A binder to this site on CyaY, an iron-sulfur cluster assembly protein from Gammaproteobacteria, faces two kinds of chemistry side by side. Acidic side chains, which are costly to strip of water without a polar partner, lie next to leucines and aromatic rings, which favor burial. Here a nanobody (VHH) against this surface is varied one substitution at a time. All structures and binding outcomes are computational estimates, and none has been measured.

Target sequence: MNETEFSDLADDLMLLIEESLDNCGVDIDYETSAGVMTLTIEADDSKVIISRQPAMSQIWVAAKSGGYHFNFDGVSWQCSTTGETLPELLSRVCSEQAGEAVELNF

Starting nanobody sequence: EVQLVESGGGLVQPGGSLRLSCVGSGRNIRFLIMGWYRQAPGQEPEFLARILGSEHTYYADSVKGRFTISRDLAKSTVYLQMDYLKPEDTAVYYCNAVNPSTGEEAWGQGTQVTVSS

Predicted starting complex, target first:
């Protein structure tokens, strides 16, 4: 895909993530600067970093458990290593870091 | 899950125009990738157009300049305006929606477009 199409898809994804965080009932702050979204888990001040890699048409997620790369395959965002969807992966890493269930549906 | 219903197909003379509609229900279509495909008998399905949540649009070369995709979120509807129709545009036209986060996909039942002199 070209960089414009990637940027459009990534913008929509970031808005969906923000909306799901606002509605999840767990105290997680988020801030976006220069295409990088930083989630802060208030319980322990740990981070989950979501960043764009336009040159590779990827979204990268860095959490305590590791780094995860998502590619858009023409249909959806796919994790190359775990097979999880973005909602599944973010729910899992946020739950692990918060010490309580976090469910992000988007 | 979204359910899609197409309408607006019919018989039209070469050079004519039609506007197809696709109404989505069951969930908000705002962040779905919405698109149109067509299939003639004995042919593979052909991508025509798609519109993203940002409202950026993308077209197959075969229809660029003749077809226009658009949407009206208040009506939960995606449109395909088809101009300068040709006999080779004859096909069943399908609306498609994809949740880009999960890969979940929905299709309408299709609407027949026939371009005949």
């Amino acid at each position: 895909m070209n960089e414009t199409e990637f940027s459009d898809l990534a913008d929509d994804l970031m808005l969906l993530i923000e909306e799901s965080l606002d509605n999840c009932g767990v105290d997680i702050d988020y801030e976006t600067s220069a295409g990088v979204m930083t989630l802060t888990i208030e319980a322990d001040d740990s981070k989950v970093i979501i960043s764009r890699q336009p040159a590779m048409s990827q979204i990268w997620v860095a959490a305590k458990s590791g780094g995860y790369h998502f590619n858009f395959d023409g249909v959806s965002w796919q994790c190359s290593t775990t097979g999880e969807t973005l909602p599944e992966l973010l729910s899992r890493v946020c739950s692990e870091q918060a010490g309580e269930a976090v469910e992000l549906n988007f | 899950e979204v359910q899609l219903v197409e309408s607006g197909g019919g018989l039209v003379q070469p050079g004519g125009s039609l506007r197809l509609s696709c109404v989505g229900s069951g969930r908000n279509i705002r962040f779905l990738i919405m698109g149109w495909y067509r299939q003639a008998p004995g042919q593979e399905p052909e991508f025509l157009a798609r519109i993203l949540g940002s409202e950026h649009t993308y077209y197959a070369d075969s229809v660029k300049g003749r077809f226009t995709i658009s949407r009206d979120l208040a009506k939960s509807t995606v449109y395909l305006q088809m101009d300068y129709l040709k006999p080779e545009d004859t096909a069943v036209y399908y609306c498609n929606a994809v949740n880009p986060s999960t890969g979940e996909e929905a299709w309408g039942q299709g609407t027949q477009v026939t371009v005949s002199s």

Residues are numbered sequentially along each chain, without an antibody numbering scheme. In the starting model, CDR2 of the binder meets the target's helical Glu5 and Asp8, CDR1 lies against Leu9, Leu15 and Leu16, and CDR3 reaches the strand bearing Trp77.

Carrying p.Ser101Tyr in the first round, the modelled complex appears far more stable than the starting one. Serine at this CDR3 position rests against target Pro87 and Phe106. Tyrosine packs among Leu9, Leu13, Leu16, Trp77 and Phe106 and hydrogen-bonds to the backbone of Leu9 and Leu13, plausibly filling a hydrophobic pocket while satisfying its hydroxyl. Binder Arg30 also gains a salt bridge to target Asp12. The variant becomes the current lead.

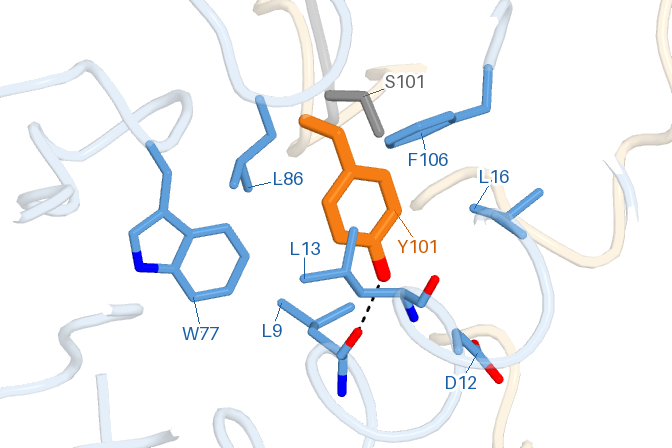
The p.Ser101Tyr substitution, with the old side chain gray, the new one orange, and target residues including Leu9, Leu13 and Trp77 blue. These views use one predicted model apiece and draw its polar contacts as dashes; a bond that most other predictions lack is treated as absent in the text.

After p.Arg30Tyr, the binder is predicted to lose affinity relative to the current lead. This CDR1 position gives up its salt bridge to target Asp12 for glancing contact with Leu16 and Glu19, and binder Phe31 also leaves Asp12. A loosely placed ring seems poor compensation for a charge pair.

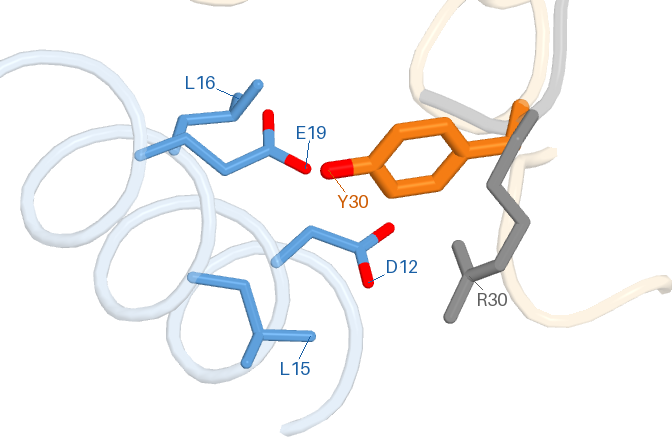
Binder p.Arg30Tyr beside target Asp12, Leu15, Leu16 and Glu19.

With p.Tyr101Trp installed, the nanobody is expected to prove an inferior binder. The indole keeps much of the packing and reaches target Leu86 and Pro87, but loses Leu16 and the backbone hydrogen bonds. Binder Arg30 also loses its salt bridge. The larger ring probably cannot sit as tyrosine does.

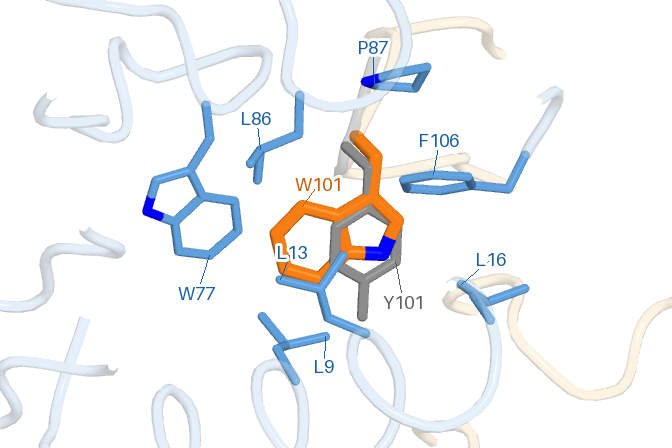
Binder p.Tyr101Trp among target Leu13, Trp77, Leu86 and Pro87.

Consider p.Tyr101Phe, which greatly worsens predicted binding. Phenylalanine retains tyrosine's hydrophobic partners but cannot hydrogen-bond to the backbone of target Leu9 and Leu13. Since only the hydroxyl is removed, this group appears to matter greatly, perhaps by fixing the ring against the helix.

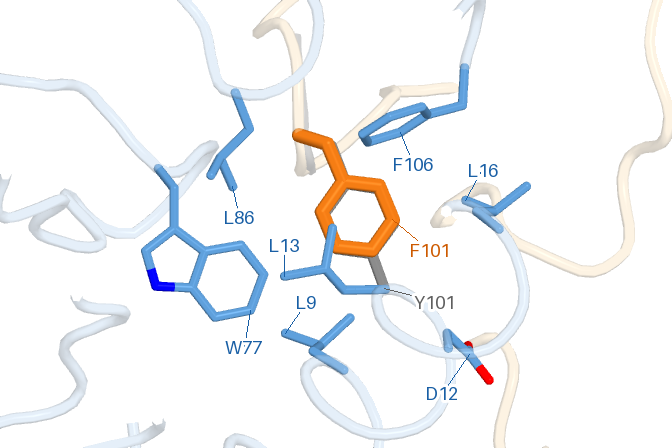
Binder p.Tyr101Phe among target Leu9, Leu13, Leu16 and Trp77.

In the p.Gly103Asp variant, predicted recognition of the target is far poorer. This CDR3 glycine only brushes target Val75 and Ser76, and with aspartate no reliable binding arrangement emerges. The loop may lack room for a side chain here, or need a backbone conformation that glycine adopts most easily.

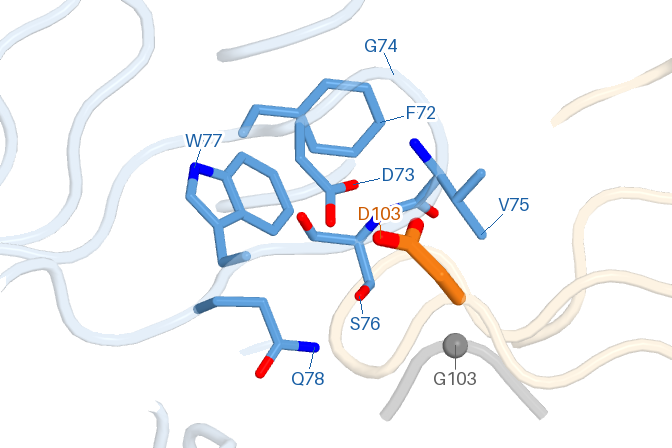
The p.Gly103Asp variant laid onto the current lead's pose, near target Val75, Ser76 and Trp77.

Computed binding to the target, given p.Arg50Asn, drops steeply. Arginine in CDR2 forms a salt bridge with target Glu5, whereas the asparagine variant cannot be placed on the target with confidence. Lost charge and reach may contribute, but so may altered support of the binder's own loops, and the cause remains uncertain.

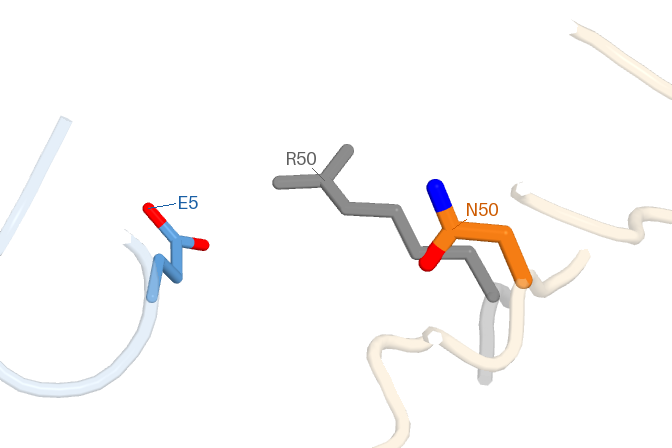
Binder p.Arg50Asn with target Glu5.

Carrying p.Pro100Arg, the modelled complex appears less stable than that of the current lead. Arginine preserves this CDR3 proline's contact with target Leu9 and its main-chain hydrogen bond to Trp77, adding packing against Phe72 and a bond to the Val75 backbone. Meanwhile, binder Arg30 switches from target Asp12 to Glu19. Proline's restraint on the loop may be worth more than the added contacts.

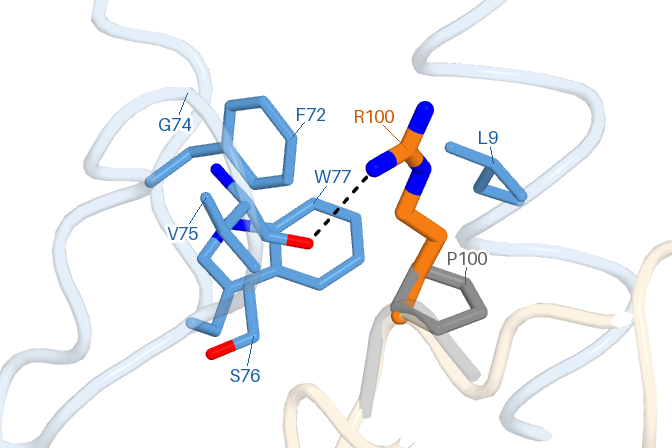
Binder p.Pro100Arg beside target Leu9, Phe72, Val75 and Trp77.

After p.Phe31Ile, the binder shows a loss in predicted affinity. The CDR1 phenyl ring lies across target Asp12, Leu15 and Leu16, while isoleucine touches Leu16 and Phe106, and binder Arg30 again trades Asp12 for Glu19. A broad, flat ring seems better suited to covering this helix and positioning its neighbor.

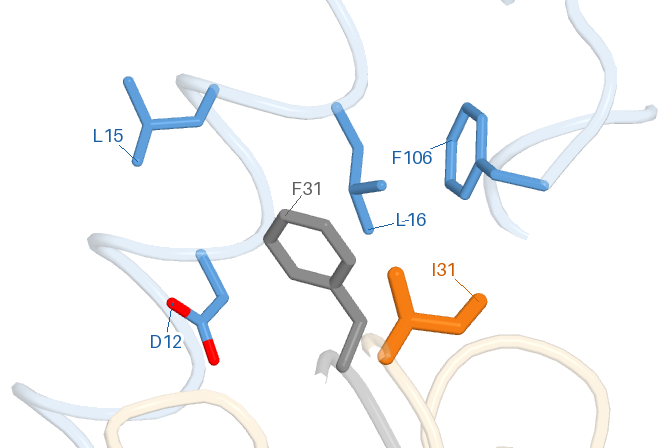
Binder p.Phe31Ile with target Asp12, Leu15, Leu16 and Phe106.

With p.Arg30Ile installed, the nanobody is predicted to be a weaker binder. The salt bridge to target Asp12 disappears, and isoleucine finds no lasting partner. Together with the tyrosine round at this position, this suggests that a long, positively charged side chain is more useful here than hydrophobic bulk.

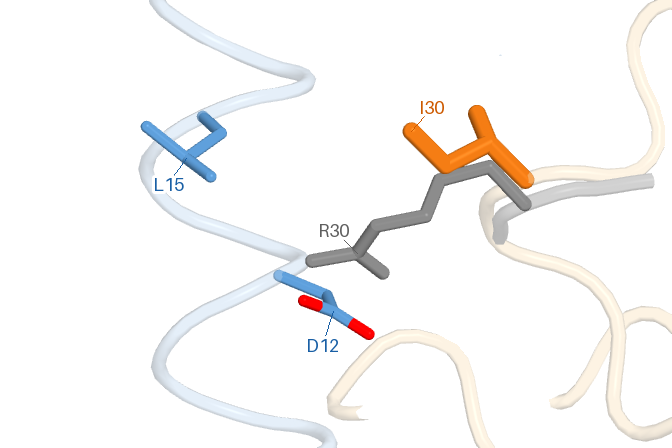
Binder p.Arg30Ile near target Asp12 and Leu15.

Consider next p.Gly53Leu, which sharply worsens modelled binding. Glycine in CDR2 only grazes target Asp12; leucine presses against it, while binder Phe31 loses its own contact there. Crowding a carboxylate with a nonpolar group is a likely cost, despite a hydrogen bond gained between Asp12 and the backbone of binder Ser54.

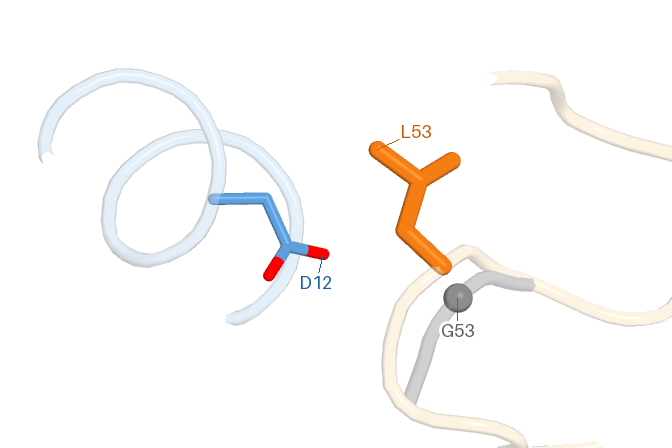
Binder p.Gly53Leu beside target Asp12.

In the p.Tyr101Ala variant, computed recognition is much poorer, and the model yields no trustworthy complex. A methyl group can presumably replace neither tyrosine's packing between the target's helical leucines, Trp77 and Phe106 nor its hydrogen bonding. This supports the view of binder Tyr101 as an anchor.

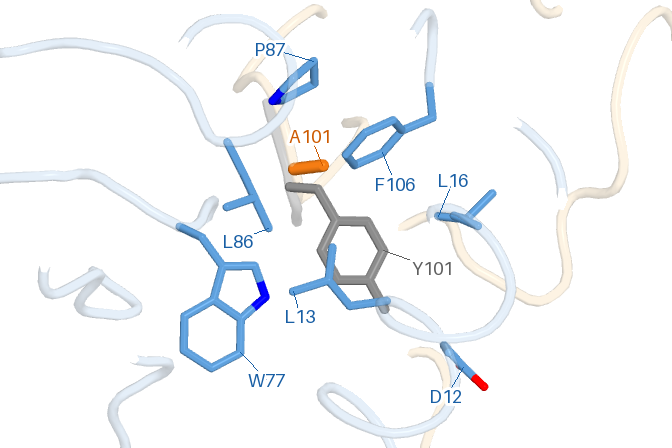
Binder p.Tyr101Ala among target Leu13, Leu16, Trp77 and Phe106.

Predicted binding, given p.Glu55Arg, rises, and this variant, which retains Tyr101, becomes the current lead. Neither side chain at this CDR2 position makes a persistent target contact. Elsewhere, binder His56 gains packing and Tyr58 a hydrogen bond with target Glu5. The binder also loses the Arg50 salt bridge, Ile33 packing on target Leu9, and the Tyr101 bond to target Leu13. These exchanges do not clearly explain the gain, though reversing a negative charge may improve long-range attraction to an acidic target.

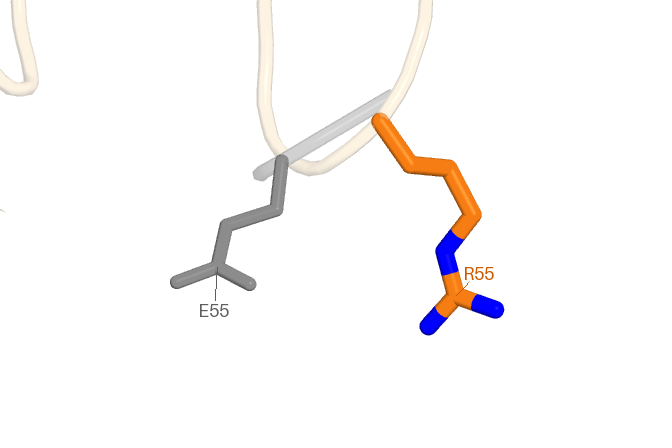
Binder p.Glu55Arg, with no target residue close enough to be drawn.

Carrying p.Phe31Leu, the modelled complex appears far less stable than that of the new lead. Leucine keeps the ring's contact with target Leu16 but not with Asp12. Binder Arg30 moves to target Glu19, and binder His56 loses its packing on Thr4 and Glu5. As with isoleucine, hydrophobicity alone seems unable to replace the aromatic shape.

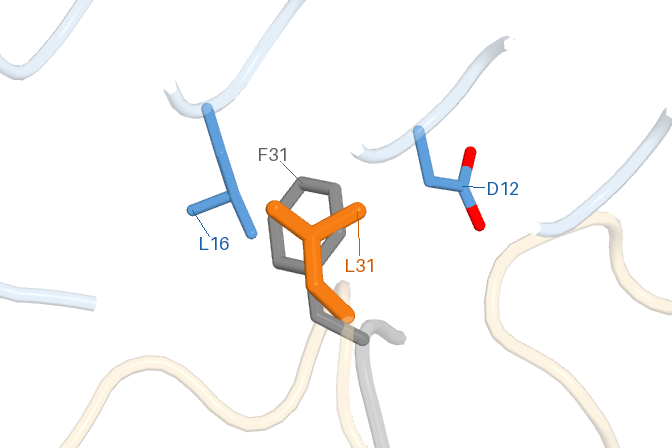
Binder p.Phe31Leu beside target Asp12 and Leu16.

After p.Gly103Glu, the binder is expected to show a large loss in affinity. Glycine's light touch on target Val75 and Ser76 gives way to a complex that cannot be modelled with confidence. Placing the carboxylate farther from the backbone than in aspartate apparently brings no relief.

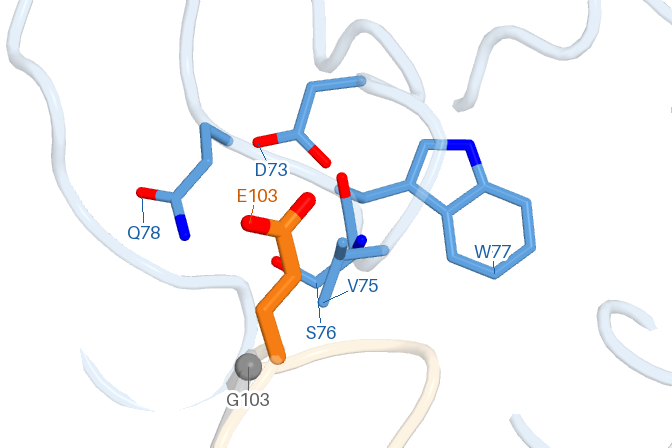
The p.Gly103Glu variant laid onto the current lead's pose, near target Asp73, Val75 and Ser76.

With p.Pro100Ile installed, the nanobody is predicted to be a markedly inferior binder. The main-chain bond to target Trp77 survives, but packing shifts from Leu9 to Phe72 and Trp77. Binder Tyr101 also loses both its packing and its hydrogen bond with target Leu9, suggesting that proline shapes the loop that presents the anchor.

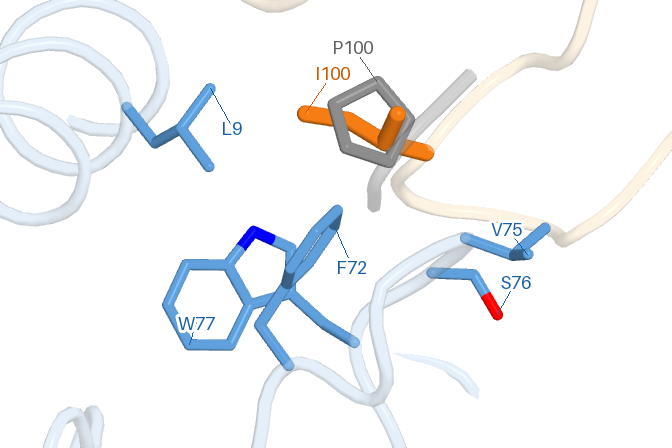
Binder p.Pro100Ile with target Leu9, Phe72 and Trp77.

Consider p.Gly103Leu, which strongly worsens computed binding. Leucine settles against target Ser76, which glycine only skims, but binder Tyr101 exchanges packing on target Leu9 for Pro87. Because neutral and acidic replacements all fare badly, side-chain bulk or backbone geometry is a likelier explanation than charge alone.

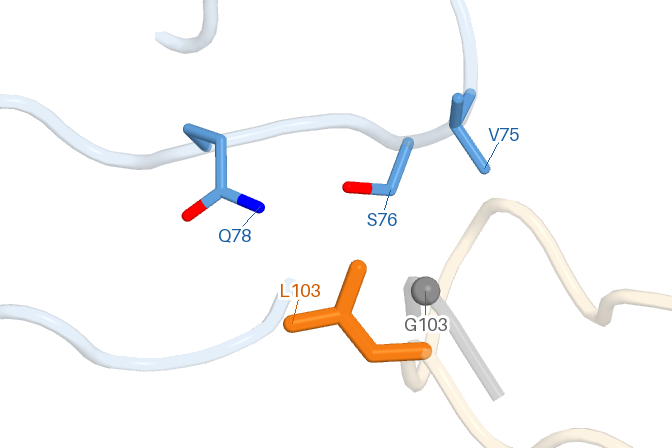
Binder p.Gly103Leu near target Val75, Ser76 and Gln78.

The best design overall combines p.Ser101Tyr with p.Glu55Arg. Its interface is modelled with confidence, and it is predicted to bind far better than the starting nanobody.

Final sequence: EVQLVESGGGLVQPGGSLRLSCVGSGRNIRFLIMGWYRQAPGQEPEFLARILGSRHTYYADSVKGRFTISRDLAKSTVYLQMDYLKPEDTAVYYCNAVNPYTGEEAWGQGTQVTVSS

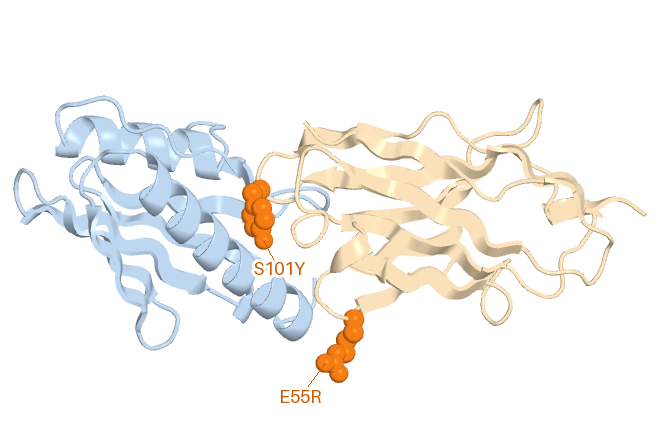
The whole final complex, with the target pale blue, the binder pale orange, and the side chains from p.Ser101Tyr and p.Glu55Arg as orange spheres.

Above all, the predictions favor a tyrosine at binder position 101, with its ring among target Leu9, Leu13, Leu16, Trp77 and Phe106 and its hydroxyl bonded to the helix backbone. They favor proline at 100 and glycine at 103, probably to shape that loop. In CDR1, they prefer arginine at 30, paired with target Asp12, and phenylalanine at 31, covering Asp12 and Leu16. In CDR2, binder His56 and Tyr58 supply hydrogen bonds to target Asp8 and Glu5, although neither is varied here, and arginine is preferred at 50 and 55 even without a steady contact in the final model.

The changes to avoid in the binder are removing or replacing the anchor's phenol group, adding side chains at Gly53 or Gly103, replacing Pro100, making Phe31 aliphatic, and removing the charge of Arg30 or Arg50. On this surface, a new local contact is a poor guide to predicted affinity when it comes with disturbance of the residues around it.